Researcher: The target is a universal stress protein from Eubacteriales: MFKKILVPVDGSEASRLAVKTAARMAEKFGAEVMLFHVMQLPSPTEMFETFSGKLGEIYYQVKDRIARFGSRVLEDALKDCEGFKVIFKEKAVWGEPAREIIQEAAEGRYDLVVMGSRGWDDVDEWLLGSISQRVVRRCKCPVLVVR

The starting minibinder is: MKTIIARLTIDGTILYINFHEDDVDDDGYYTQAYVNDDGKVYEFRIDADTGKLIIENIDDGIISEAVVEVFDDD

Backbone model:
Amino acid sequence: MFKKILVPVDGSEASRLAVKTAARMAEKFGAEVMLFHVMQLPSPTEMFETFSGKLGEIYYQVKDRIARFGSRVLEDALKDCEGFKVIFKEKAVWGEPAREIIQEAAEGRYDLVVMGSRGWDDVDEWLLGSISQRVVRRCKCPVLVVR
Amino acid sequence: MKTIIARLTIDGTILYINFHEDDVDDDGYYTQAYVNDDGKVYEFRIDADTGKLIIENIDDGIISEAVVEVFDDD
Repeated sequence: MFKKILVPVDGSEASRLAVKTAARMAEKFGAEVMLFHVMQLPSPTEMFETFSGKLGEIYYQVKDRIARFGSRVLEDALKDCEGFKVIFKEKAVWGEPAREIIQEAAEGRYDLVVMGSRGWDDVDEWLLGSISQRVVRRCKCPVLVVR
Repeated sequence: MKTIIARLTIDGTILYINFHEDDVDDDGYYTQAYVNDDGKVYEFRIDADTGKLIIENIDDGIISEAVVEVFDDD
């Protein structure tokens, strides 16, 4: 049924549920899993202030810290995968999360995206996190959102 | 192209499933799967002509049939 599963991860409890769900599915169907993290820089306005002010000197430090966090997110996601007989791969990219997830799903020819939703204290039937909502609505490949 | 979103609950877990009309198989179904915490496999089939949802657990066969409210997201 599935050969390649894309799992966006951000270190949240919701993304950890998605990882475990994808791992179970991949093991049952003989699929491989791509753990995918999007590193996001400050907004264009914040970037202009950083480059044009004294914070421009620490731009490299901010970017480096975001990348180290991304490595930790992927490392922790791999720990949640221990015990599954599944091929896991990792990838980190820079960009806007929903856009990069949609683009990776299309370019990598994934059969399924499994992702978490950010929870609400008050549950509405259609309340999804902004990233998951955009992915579900725009992604061409099947998307499974778990919560 | 239309994106259709279905929301359903299995064993206390809320699932959102999308599909596109072009993803319909040769038998006229959109198909999706889910595996729960216990390793039980669920298969979902949506009849593209009727909107009928069939939920099948691999061990028990057809568990549920219903007409799904489908949300068109253009």

Where does it sit?

Modeller: Its second strand, around residues 14 to 20, pairs with the target strand running from V143 to R147. Its third strand lies against the target helix bearing T21, R24, M25 and K28. All structures and outcomes here are computed, not measured.

Researcher: How would you describe the impact of the binder mutations I5S and D37E?

Modeller: Strongly negative, most likely. I5 rests on target V136, and D37 forms a salt bridge with target R24. Serine gives up hydrophobic surface and glutamate lengthens the acid, but the mutant has no reliable pose to show which matters.

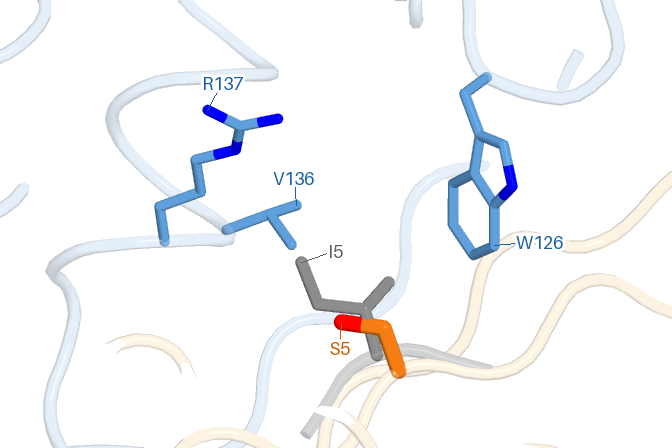
I5S overlaid on the earlier pose near target V136 and R137, with the old side chain gray, the new orange and target residues blue. Each close-up shows one of several predicted models, with close polar atoms joined by dashes; the text goes by what most predictions agree on, which may be fewer bonds.

Researcher: Should I14D be considered a gain-of-binding mutant?

Modeller: No, predicted binding is neutral. This second-strand position keeps its backbone hydrogen bond to target R147. Aspartate replaces packing against that arginine with a salt bridge and touches target W126, apparently an even trade.

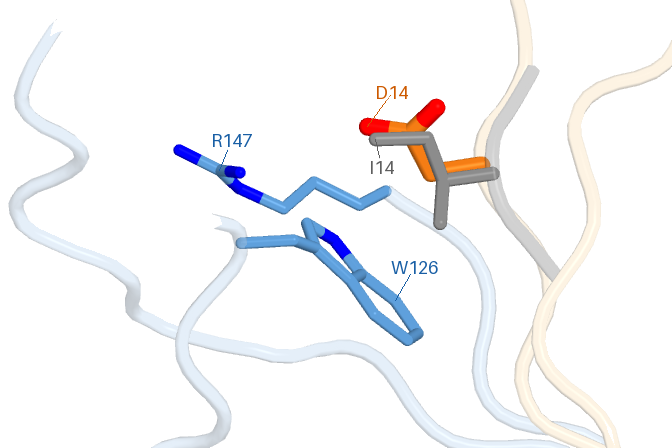
I14D with target W126 and R147.

Researcher: Should R7H, Y30I and V35I go into affinity maturation?

Modeller: No; together they seem to undermine binding badly, leaving no credible pose. R7 and Y30 only graze the target, while V35 nestles against its R24, M25 and K28. Crowding there is plausible but unproven.

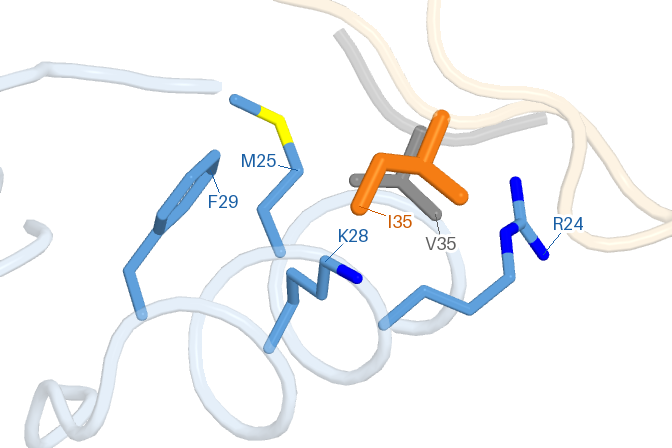
V35I with target R24, M25 and K28.

Researcher: Say what V35E does to the interaction.

Modeller: It is predicted to loosen it drastically, with no dependable pose. Although target R24 and K28 are positive, valine probably packs on their hydrocarbon stems and on M25, where a charge would be costly to bury.

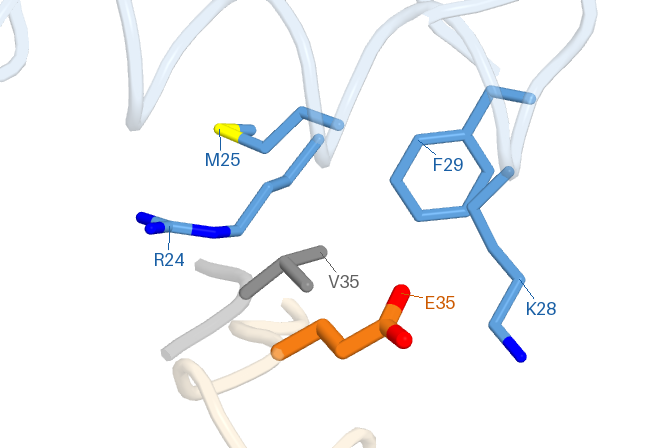
V35E with target R24, M25 and K28.

Researcher: What is the impact of I5F, N18Y and Q32M?

Modeller: Positive, most likely, and this becomes the running best. Position 18 keeps its backbone pairing with target V143, but exchanges asparagine's hydrogen bonds for ring packing on target L128, V136 and V145. First-strand residue 5 shifts from target V136 to W126. In the third strand, M32 settles on target F2, L112 and L144, where glutamine made little contact. Wider hydrophobic coverage may explain the combined gain.

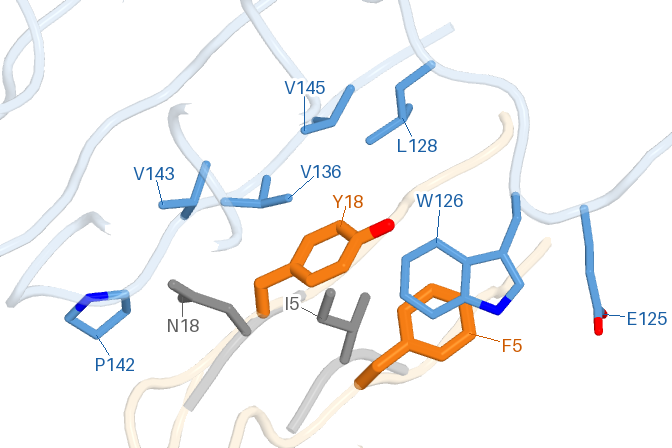
N18Y and I5F with target W126, L128, V136 and V145.

Researcher: Is T3Y a gain-of-binding mutant?

Modeller: No, binding is expected to stay level. In the running best, first-strand T3 only brushes target V136, and tyrosine finds no lasting contact.

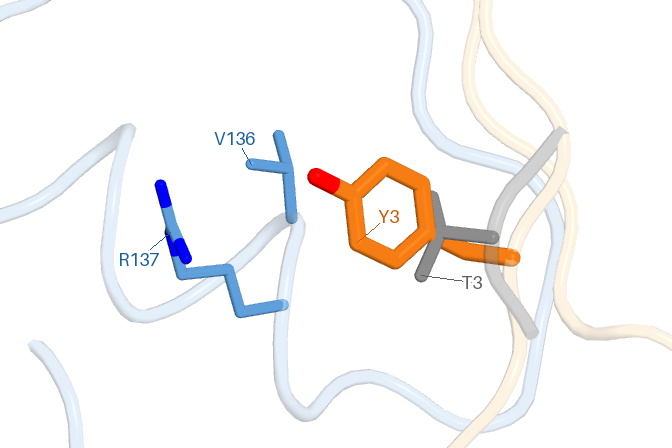
T3Y with target V136 and R137.

Researcher: Should D74E go into affinity maturation?

Modeller: Optional; predicted binding seems unaffected. The binder's last residue hardly reaches target R137, and the longer acid holds no stable contact. We keep aspartate.

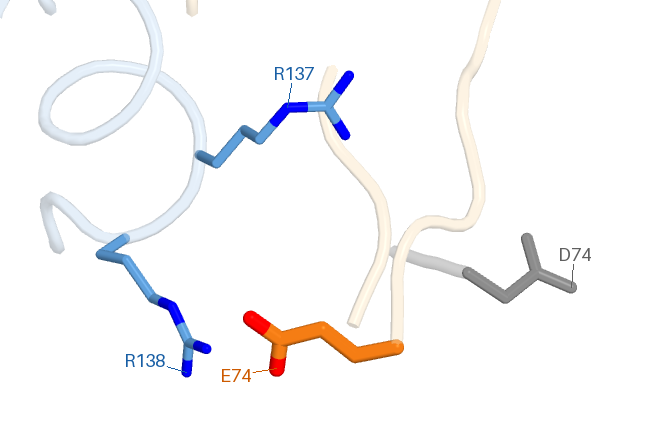
D74E with target R137 and R138, the old binder overlaid on the new pose.

Researcher: What does L15R do to the interaction?

Modeller: It loosens it severely in the prediction, and no trustworthy pose remains. L15, on the pairing strand, lies against target L144 and V146, hydrophobic neighbours that probably cannot accommodate arginine's charge.

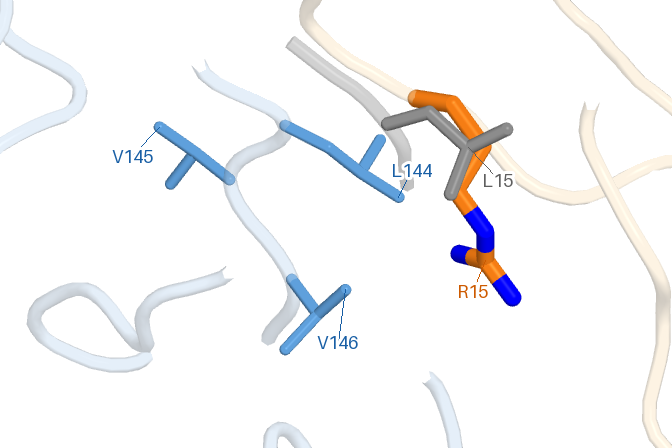
L15R with target L144 and V146.

Researcher: How would you describe the impact of Y34L and V41L?

Modeller: Very negative, most likely, with no convincing pose. Y34 rests on target T21, and fourth-strand V41 on target K28 and F29. Both replacements are hydrophobic, so shape may be the problem, at either position.

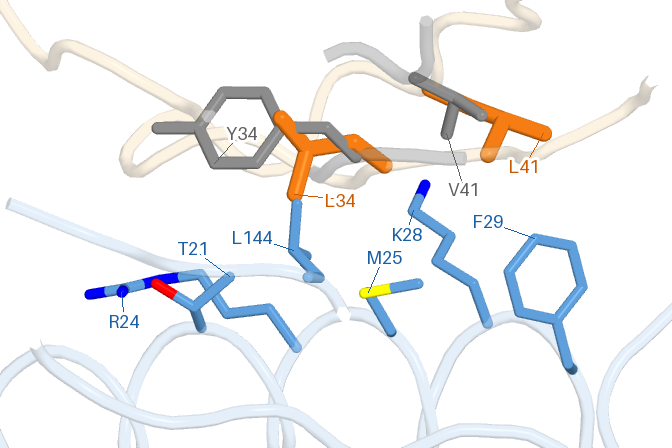
Y34L and V41L with target T21, K28 and F29.

Researcher: Do R7Q, V35A and D74N make a gain-of-binding mutant?

Modeller: No, it is predicted to lose binding. Residues 7 and 74 give up only marginal contacts. A35 keeps its backbone hydrogen bond to target R24 and its packing on R24 and M25, but no longer reaches K28. That smaller footprint is a possible cause, though it isn't isolated.

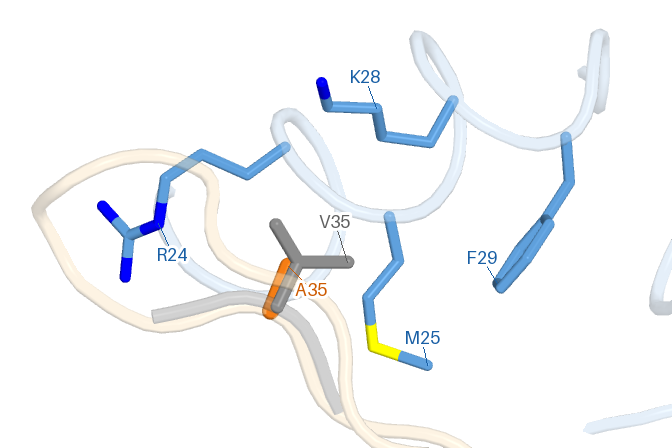
V35A with target R24, M25 and K28.

Researcher: Should Y18N go into affinity maturation?

Modeller: No; it seems to undermine predicted binding severely. Asparagine recovers its hydrogen bonds to the backbone of target V136 and V143, but loses the packing on target L128 and V145. This lone reversal suggests that the ring's hydrophobic cover is worth more than those bonds.

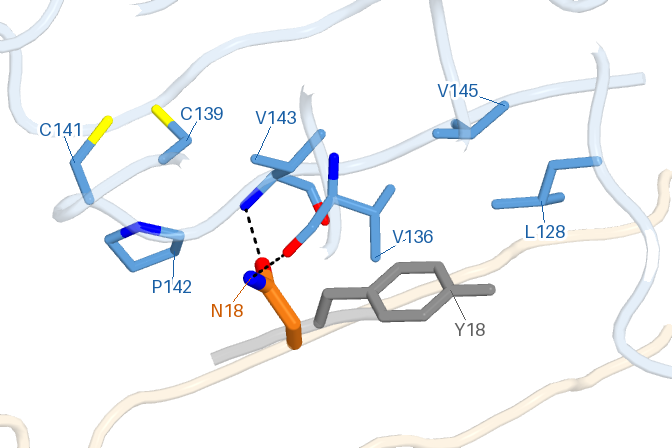
Y18N with target L128, V136, V143 and V145.

Researcher: Say what I17M, Y18V and Y34L do to the interaction.

Modeller: They are expected to loosen it greatly, and the pose becomes uncertain. I17 only skims target V143 and L144, while Y18 and Y34 both pack on the target. Losing either ring could be responsible; valine is hydrophobic but has much less reach.

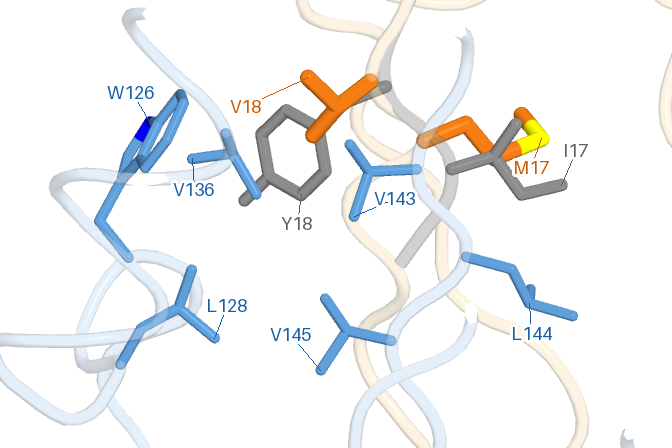
Y18V and I17M overlaid on the earlier pose, with target L128, V136, L144 and V145.

Researcher: What is the impact of I17W?

Modeller: Positive, most likely, making it the running best. Where isoleucine made little contact, tryptophan spreads across target F2, L112 and L144. Binder M32 loses those same contacts, so the large ring presumably fills this hydrophobic patch better.

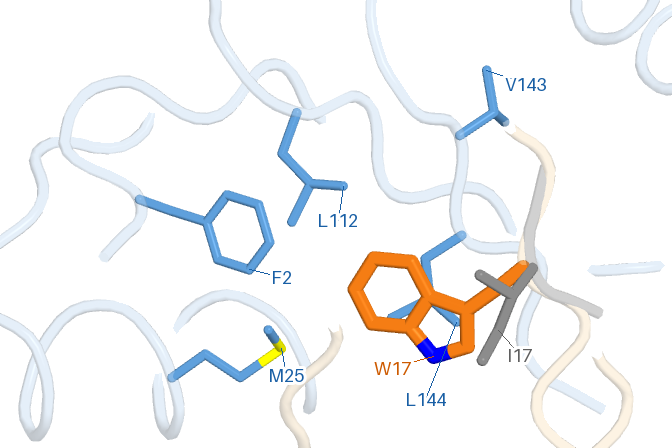
I17W with target F2, L112 and L144.

Researcher: Do Y16I, Y18N and D37E make a gain-of-binding mutant?

Modeller: No, the predicted loss is large. Position 16 keeps its backbone pairing with target V145, but trades packing there and a hydrogen bond to target R147 for contact with target W126 and L128. N18 gives up ring packing, and E37 loses the salt bridge to target R24. Given its earlier effect, Y18N may suffice to explain this.

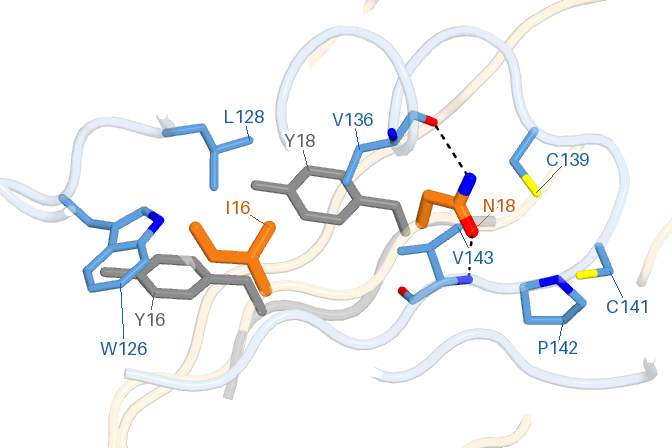
Y18N and Y16I with target W126, L128, V136 and V143.

Researcher: Should T31D and N36S go into affinity maturation?

Modeller: Yes; they seem to boost predicted binding and give the new running best. Both are in the third strand. Residue 31 goes from packing on target M1 to grazing F2, and S36 keeps the backbone hydrogen bond to target R24. Binder W17 adds target M25, but other contacts disappear, so the gain has no clear explanation.

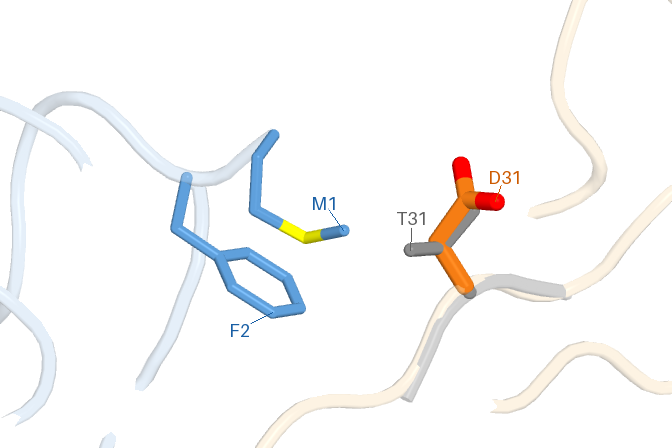
T31D with target M1 and F2.

Researcher: What does D37E alone do?

Modeller: Nothing notable; the modelled interaction holds, and we keep D37. The longer loop residue scarcely touches target R24, so that salt bridge looks dispensable here. This points toward I5S in the first mutant, though the background differs.

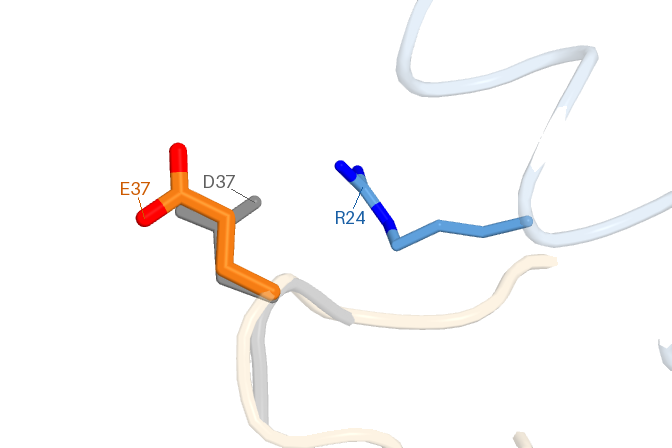
D37E with target R24.

Researcher: How would you describe the impact of Y18N and G39D?

Modeller: Strongly negative, most likely. Position 18 again loses target L128 and V145, and binder W17 slips off target M25. Fourth-strand residue 39 only brushes the target helix before and after, so the missing ring is the likelier cause.

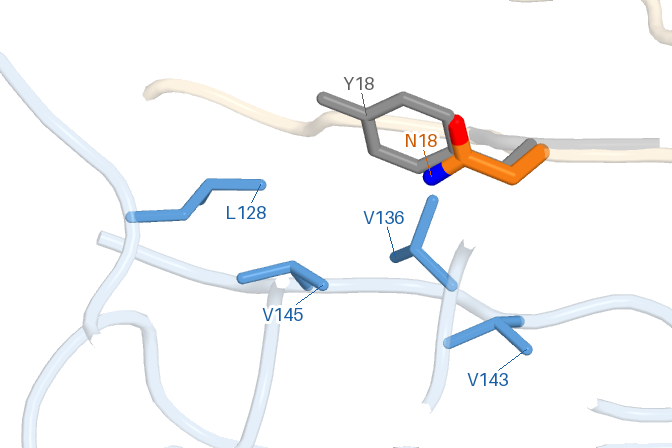
Y18N with target L128, V136, V143 and V145.

Researcher: Which design is best overall?

Modeller: The one carrying I5F, I17W, N18Y, T31D, Q32M and N36S, with a confidently modelled interface and far better predicted binding than the start: MKTIFARLTIDGTILYWYFHEDDVDDDGYYDMAYVSDDGKVYEFRIDADTGKLIIENIDDGIISEAVVEVFDDD

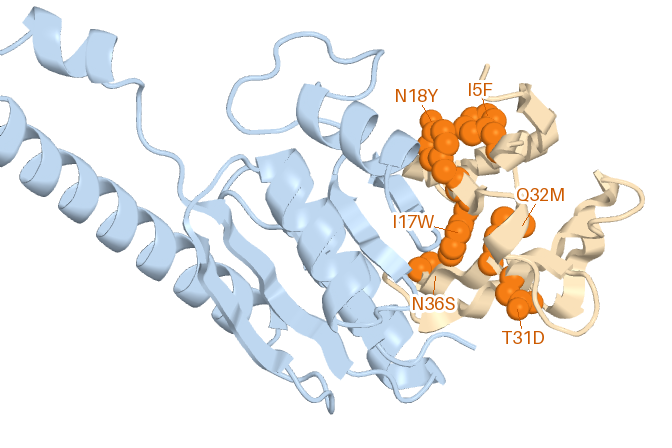
The final complex, target pale blue and binder pale orange, with changed side chains as orange spheres.

Researcher: What does this target want from a binder?

Modeller: The predictions favor a strand whose residues 14, 16 and 18 pair with the backbone of target R147, V145 and V143, with hydrophobic side chains on both faces. That means leucine at 15 against target L144 and V146, tryptophan at 17 over target F2, M25, L112 and L144, and tyrosine at 18 over target L128, V136 and V145. Against the target helix, they favor a compact hydrophobic residue such as valine at 35. Y16, Y34 and V41 are sensible to keep, though none is changed alone.

They disfavor arginine at 15, glutamate at 35 and asparagine at 18. Positions 3, 14, 37 and 74 each tolerate the single mutation tried, and neither adding nor removing a salt bridge shifts predicted binding appreciably.